# Reading a Nanobody Interface, Edit by Edit

The target, a DUF4806 domain-containing protein from Calyptratae, possibly just one domain of it: MKSGVICLLQKRLLQRVGGKDVTCFIKMAIKTVISDELAVNLTWRGTSEKPSIQQFSIINLIADLSHLNYKTASVFDINRVCQQHFLHAKNRVNRKLKTVNH

The starting binder, a nanobody numbered sequentially along its chain: QVQLQESGGGLVQPGGSLRLSCAASGRTSSTGPMGWFRQAPGKGREFVASIYYYTGSTDYTDSVKGRFTISRDNAKNTMYLQMNNLKPEDTATYYCARLRPFGDLRDVNSADHWGQGTQVTVSS

This is the structural model for those sequences.
């Protein structure tokens, strides 16, 4: 529940996030507030092993901002983009490690 | 578990006013979008108004624009619907709902929780 204080700073940061369309904005907003290393341990909808990011209040803030600033995209497209972001988080972490270690 | 409790319904003459309240309680976050839907006898539930938590952005069905005002008091976890210039066609059971953040808020299927409803009757 410490999201209240951290959410104020994140709110100001997220208000500066842009994107050409709503799915780009949502993806960049999630990346801004959730590190790839944390994302490895999360899913978009939840499983028995990993919790859903949607239980976090920051997701409601991202939704509010997306509605304010963009035309609505389909729920299917939003869910697809978000699911892929979390599904591939380990690959992004592994690519970071490779670029550091050469 | 989320509980939503509506109040403020009643019988009113055409041209009159009512204010509905929806108090939210429970362990789940109250920062999601919320809305009012209504159901006239023999009809399905239809969208009336919605409001976002952080931005306060609102939406209304066309038949209530200029007459109804949705608002929320986030400190009290309470949403309101001020209904002015009421007409017989506004007669319905009014439901408050918590809505999924990335859905079409006008769609009844975007609601994941409903209140029990409060009756509004507009009659001479």
């Amino acid at each position: 529940m410490k999201s209240g204080v951290i959410c104020l700073l994140q709110k100001r940061l997220l208000q500066r996030v842009g994107g050409k369309d709503v799915t780009c904005f949502i993806k960049m907003a999630i990346k801004t507030v959730i590190s790839d290393e944390l994302a490895v341990n999360l899913t978009w909808r939840g499983t028995s092993e990993k919790p859903s990011i949607q239980q976090f209040s920051i997701i409601n803030l991202i939704a509010d901002l997306s509605h304010l600033n963009y035309k609505t995209a389909s729920v299917f497209d939003i869910n697809r983009v978000c699911q892929q972001h979390f599904l591939h988080a380990k690959n992004r972490v592994n690519r970071k490690l490779k670029t550091v270690n050469h | 578990q989320v509980q939503l409790q509506e109040s403020g319904g009643g019988l009113v003459q055409p041209g009159g006013s009512l204010r509905l309240s929806c108090a939210a309680s429970g362990r789940t976050s109250s920062t999601g979008p919320m809305g009012w839907f209504r159901q006239a006898p023999g009809k399905g539930r239809e969208f009336v108004a919605s409001i976002y938590y952080y931005t306060g952005s609102t939406d209304y069905t066309d038949s209530v624009k200029g007459r109804f005002t949705i608002s929320r008091d986030n400190a009290k976890n309470t949403m309101y619907l001020q209904m002015n210039n009421l007409k017989p066609e506004d007669t319905a059971t009014y439901y408050c709902a918590r809505l999924r953040p990335f859905g079409d808020l006008r769609d009844v299927n975007s609601a994941d929780h409903w209140g029990q409803g409060t009756q509004v009757t507009v009659s001479s």

Structures and outcomes here are all computed, not measured, and any of them could be wrong.

Where does the binder sit? Mostly on target helices, around S57, N60, L61, D64, H67 and L68, with W44 in a nearby loop. In the starting model, the binder's T31 (CDR1) hydrogen-bonds to N60. In CDR2, Y52 packs on D64 and H67, Y54 covers N60, L61 and D64, and S57 hydrogen-bonds to H67. The backbones of Y53, Y54 and T55 bond to D64. In CDR3, F102 lies among W44, I26, I59, I62, A63 and I78.

## S29L, Y53R, Y54R

What do two arginines in CDR2, plus a leucine in CDR1, do beside D64? The trio is expected to reduce affinity greatly, and the starting design remains the running best. Y54 had packed on N60, L61 and D64; the model now finds no reliable placement. Arginine could pair with acidic D64, but perhaps it cannot replace tyrosine's aromatic surface.

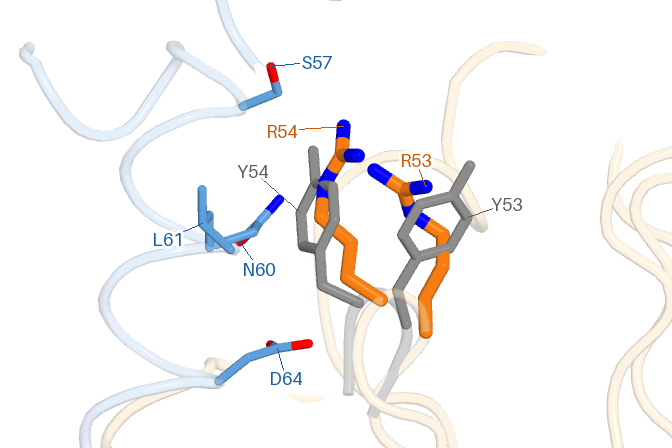
Close-up of Y53R and Y54R on the earlier pose, with target S57, N60, L61 and D64; old side chains are gray, new ones orange, target residues blue. In every panel, a dashed line is a polar contact in that particular model; the description keeps to bonds found in a majority of the models.

## S29T, Y54R, G103R

What if Y54R comes with S29T and a CDR3 arginine, G103R? This is far inferior by the score, so the running best stands. Again the binder has no dependable pose. S29 and G103 had only grazed S57 and V75, whereas Y54 had real contacts to lose, but the three edits cannot be separated.

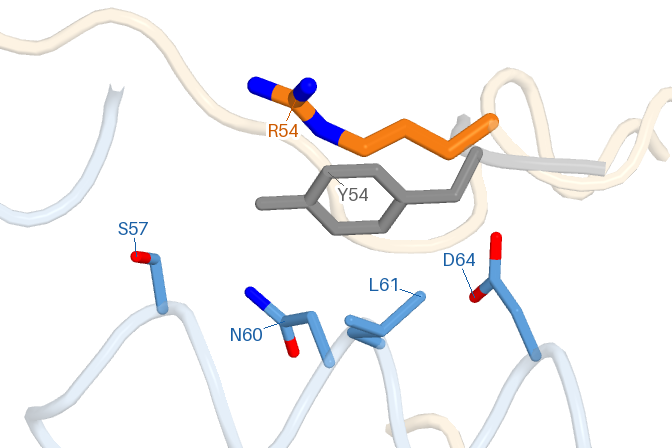
Close-up of Y54R on the earlier pose, with target S57, N60, L61 and D64.

## S29G, Y53W, T55H

How do larger rings at 53 and 55 suit CDR2, with S29 cut to glycine? The combination is much less likely to bind, by the model, and is dropped. Y53 and T55 had both held D64 through their backbones, and T55 also packed on L68. The extra bulk may disturb that arrangement, though no edit is isolated.

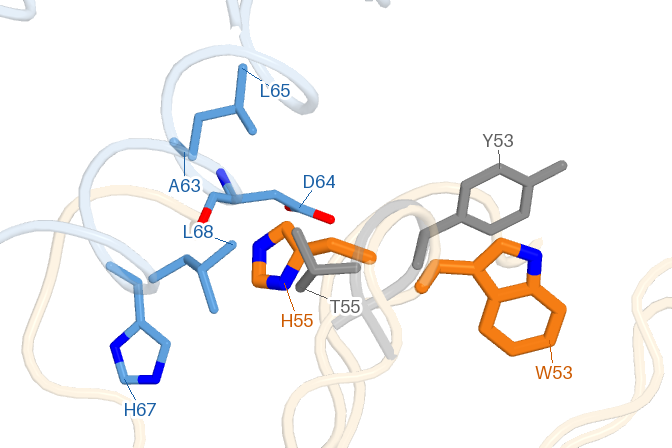
Close-up of Y53W and T55H on the earlier pose, with target A63, D64, L65, H67 and L68.

## T31L, Y52N, T55F

Can a bulky ring at 55 accompany a greasy T31L and a small polar Y52N? The score barely moves, and the running best is kept. L31 loses the bond to N60, and N52 no longer packs on H67. F55 reaches L61 and L65 while keeping its backbone bond to D64. The pose shifts too, with P101 and L105 gaining contacts to H67, so gains and losses may offset.

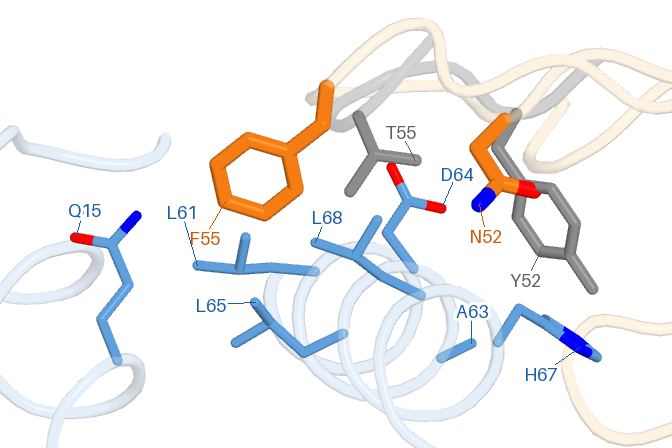
Close-up of Y52N and T55F, with target Q15, L61, A63, D64, L65, H67 and L68.

## G103Q

What does a single glutamine do in CDR3, where G103 only brushes V75? It is computed to be favorable, and G103Q joins the running best. Q103 itself still merely grazes V75. The visible gain is next door, where F102's backbone now bonds to N79. Perhaps replacing flexible glycine steadies the loop.

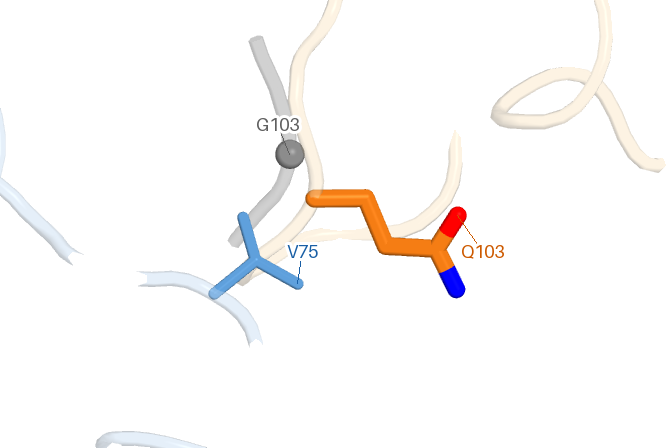
Close-up of G103Q, with target V75.

## Y52R, S57Q, F102Q

What happens when three contact residues become longer or more polar together? The set is expected to enhance affinity, and all three edits carry forward. R52 keeps its packing on D64 and H67 and adds a salt bridge to D64, as opposite charges allow. Q57's side chain bonds to the backbone of H67 and L68. Q102 gives up I26, I59, I62, A63 and I78, but packs on W44, Q54 and N79. T31 also gains a bond to S57, while T55's backbone loses D64. The credit belongs to the group.

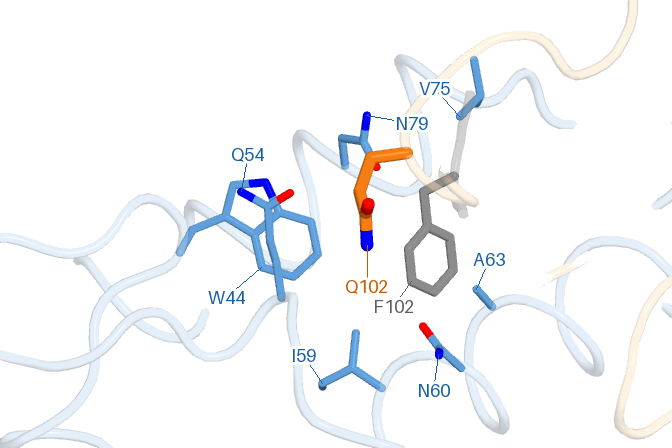
Close-up of F102Q, with target W44, Q54, I59, N60, A63, V75 and N79.

## Y53R, T55K, Q57S

Would two more positive charges suit CDR2, with Q57 returned to serine? The model computes this as strongly unfavorable, and the running best is unchanged. No trustworthy pose emerges. Before the edits, T55 packed on D64, L65 and L68, and Q57 held H67 and L68. Serine is too short to fill glutamine's space, which may contribute.

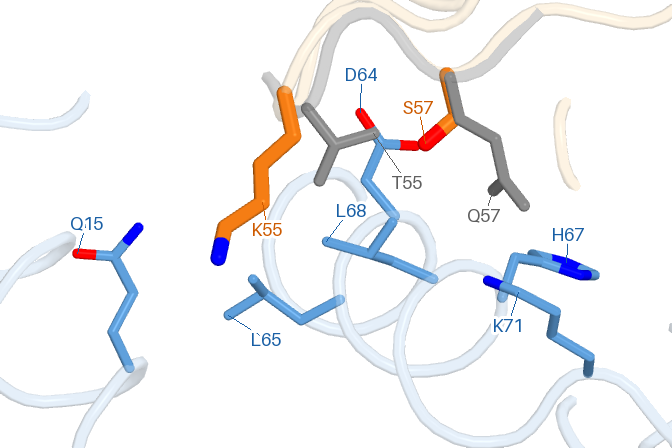
Close-up of T55K and Q57S on the earlier pose, with target Q15, D64, L65, H67, L68 and K71.

## S29Y

Does a large aromatic at CDR1 position 29 find anything to hold? The predicted affinity is essentially level, and S29Y is not adopted. Neither serine nor tyrosine makes a steady target contact. With nothing gained or lost there, a flat result is unsurprising.

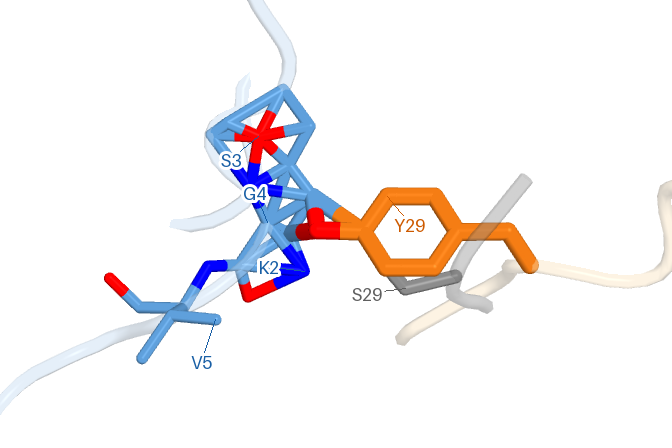
Close-up of S29Y, with target K2, S3, G4 and V5.

## G32L, R52E, Y54F

What if R52's charge is reversed, alongside G32L and the loss of Y54's hydroxyl? This round is far inferior by the score, and nothing is carried forward. The pose becomes unreliable. R52 had formed a salt bridge with D64; glutamate would put like charge against like, a plausible cause, but one tangled with the other two edits.

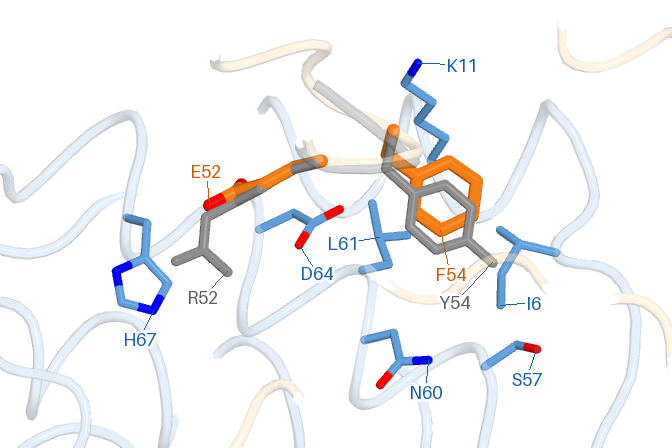
Close-up of R52E and Y54F on the earlier pose, with target I6, K11, S57, N60, L61, D64 and H67.

## G32P, Y53R, Q102F

Can phenylalanine return at 102, with proline at 32 and arginine at 53? The trio is much less likely to bind, by the model, and the running best holds. F102 does regain I59, A63 and I78, and its backbone keeps N79. Yet T31 loses its bonds to S57 and N60, and the backbone bond from 53 to D64 disappears. Rigid proline beside T31 may disturb CDR1, though the round cannot prove it.

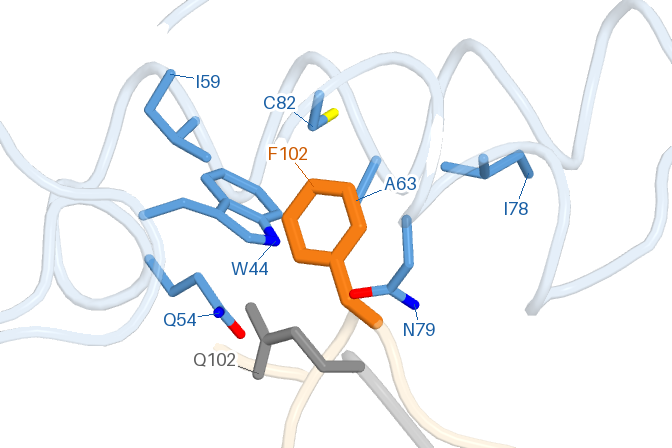
Close-up of Q102F, with target W44, Q54, I59, A63, I78, N79 and C82.

## R52L

What does R52 contribute when it alone becomes leucine? R52L is expected to reduce affinity greatly, so arginine stays. R52 had packed on D64 and H67 and paired with D64's charge; with leucine, the model loses its confident pose. Leucine cannot form that salt bridge, a likely part of the reason.

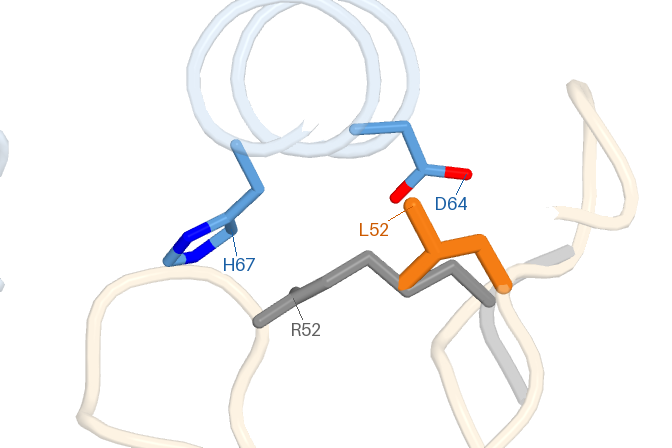
Close-up of R52L, with target D64 and H67.

## T55A

How much depends on T55's modest side chain in CDR2? Alanine here is computed to be strongly unfavorable, and threonine remains. A55 still packs on D64 and L68 but loses L65. T31 also stops packing on S57, while R52 gains a bond to H67. The smaller side chain fits the lost contact, though such small changes hardly explain so large a drop.

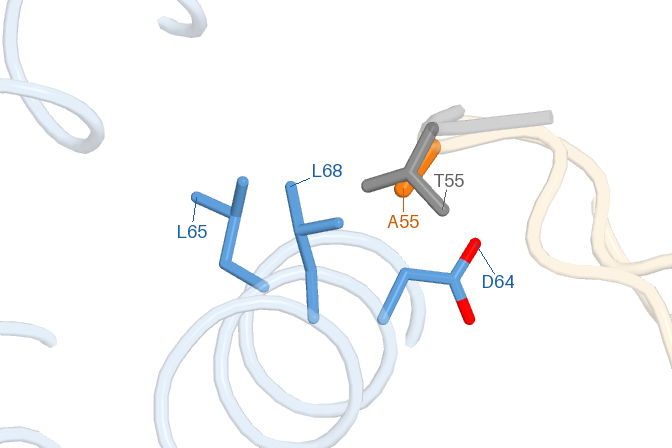
Close-up of T55A, with target D64, L65 and L68.

## T31L, Y54W, Q57H

What if three contact residues trade their side chains for leucine, tryptophan and histidine? By the score, the result is far inferior, and the running best is untouched. No pose can be trusted. T31 had bonded to S57 and N60, and leucine cannot hydrogen-bond through its side chain. That may matter, but Y54 and Q57 changed as well.

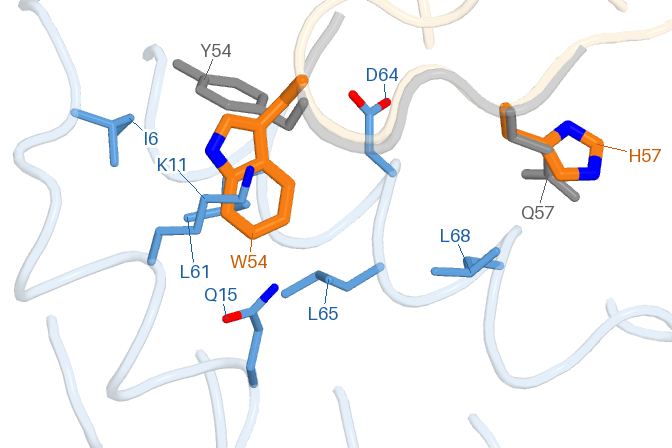
Close-up of Y54W and Q57H on the earlier pose, with target I6, K11, Q15, L61, D64, L65 and L68.

## S29Y, T31D, L99Y

Now S29Y returns, joined by T31D in CDR1 and L99Y in CDR3: what does the company change? The trio is more likely to bind, by the model, and becomes part of the running best. D31 keeps the bonds to S57 and N60 and now packs on both, as a small polar side chain can. Y29 only grazes Q55, and Y99 has no steady target contact. P101 gains Q54 and Q55, while Q102 stops packing on N79. The gain is shared; S29Y alone made no difference earlier.

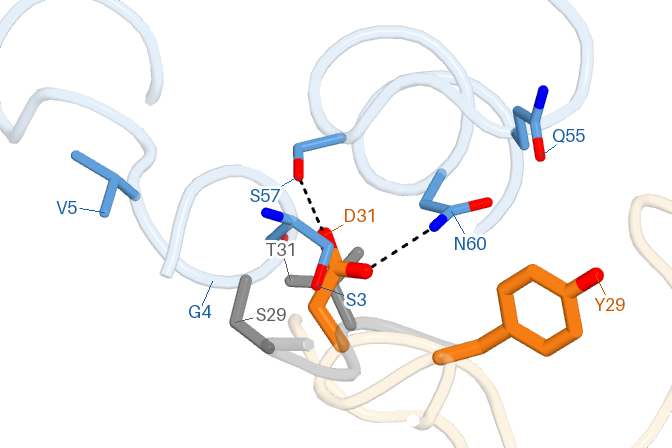
Close-up of S29Y and T31D, with target S3, G4, V5, Q55, S57 and N60.

## T28L, S30F, P101H

Do greasier residues at CDR1 positions 28 and 30 go with histidine at 101? The predicted affinity falls sharply, and all three edits are left out. T28 had no steady contact and S30 only grazed M1, but P101 packed on Q54 and Q55. The pose is no longer dependable. Losing compact proline may hurt, but the contacts cannot single it out.

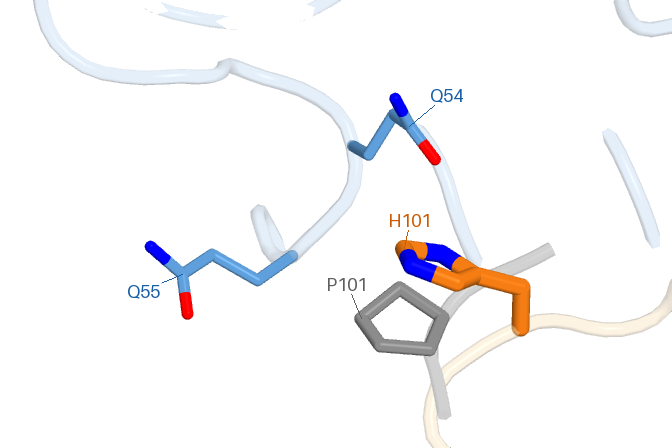
Close-up of P101H on the earlier pose, with target Q54 and Q55.

## Y54F

What is Y54's hydroxyl worth when it is removed alone? Almost nothing, by the score, and tyrosine is retained. F54 still packs on N60, L61 and D64, and its backbone still bonds to K11 and D64. Only packing on I6, and D31's on N60, is lost. The aromatic ring seems to matter more than the hydroxyl, which makes Y54F an unlikely sole cause of the failure beside G32L and R52E.

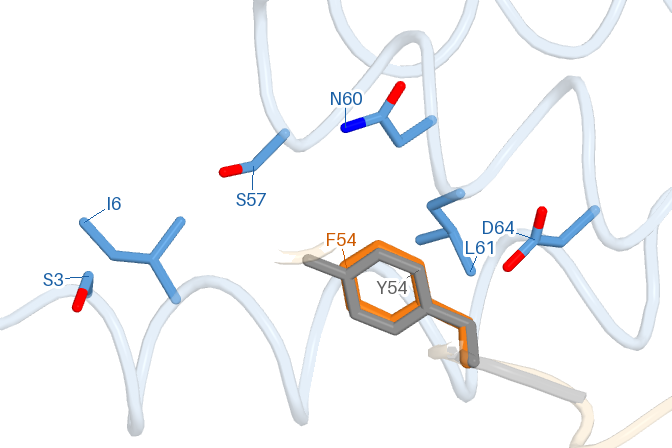
Close-up of Y54F, with target S3, I6, S57, N60, L61 and D64.

## D104K

Does swapping acid for a longer base help at the CDR3 edge? D104K is computed to be neutral, and it is not adopted. D104 only grazes V75; K104 packs on it. Lysine's length can explain the contact, but one more touch at this edge appears to add little.

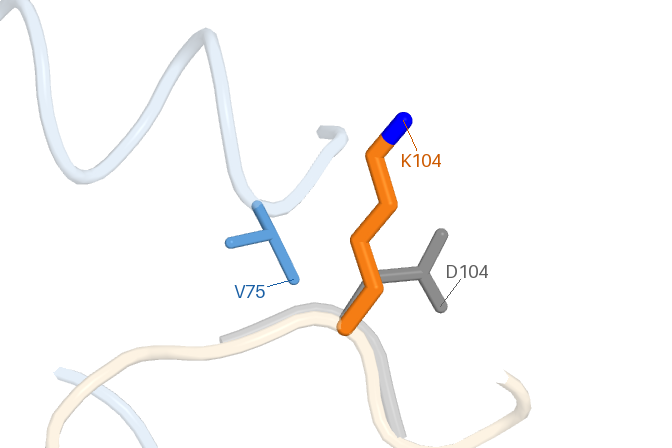
Close-up of D104K, with target V75.

## The final design and what this target wants

The overall best combines S29Y, T31D, Y52R, S57Q, L99Y, F102Q and G103Q, and is predicted to be far better than the start: QVQLQESGGGLVQPGGSLRLSCAASGRTYSDGPMGWFRQAPGKGREFVASIRYYTGQTDYTDSVKGRFTISRDNAKNTMYLQMNNLKPEDTATYYCARYRPQQDLRDVNSADHWGQGTQVTVSS

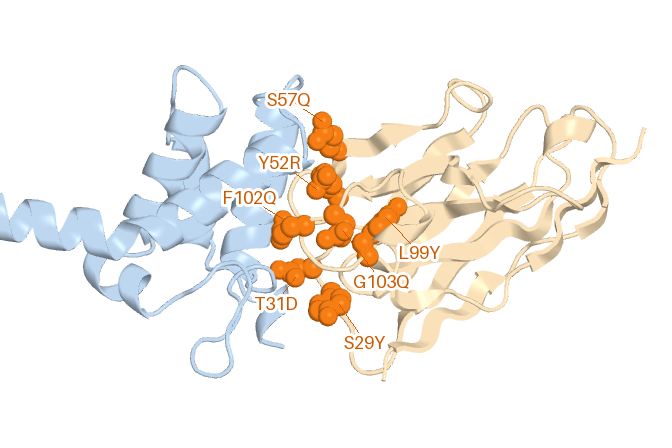
The whole final complex, with the target pale blue, the binder pale orange and the side chains that differ from the start as orange spheres.

What, then, do the predictions favor? Above all, a CDR2 that fits around D64. Position 52 favors arginine, which pairs with D64 and also reaches H67; leucine alone is predicted to be costly. Position 54 wants an aromatic ring, with tyrosine and phenylalanine nearly equal; arginine and tryptophan appeared only in failing groups. Position 55 favors threonine over alanine, while phenylalanine was tolerated in one mixed round. Tyrosine at 53 is best left alone, since every group that replaced it fared badly, though none isolates it.

Around that core, polar side chains do well. Aspartate at 31 bonds to S57 and N60, and glutamine at 57 reaches the backbone of H67 and L68. Glutamine at 102 meets W44, Q54 and N60, while its backbone holds N79. All three arrived in groups, so their separate worth is unproven. Glutamine at 103 did help alone. Proline at 101 packs on Q54 and Q55 and is worth keeping, with the same caution about grouped evidence.

What should be avoided? Acid at 52, facing D64, is a poor bet, as are extra positive charges at 53 to 55, though both were tested only in company. And new contacts at the edge, as at 104, need not improve the predicted affinity.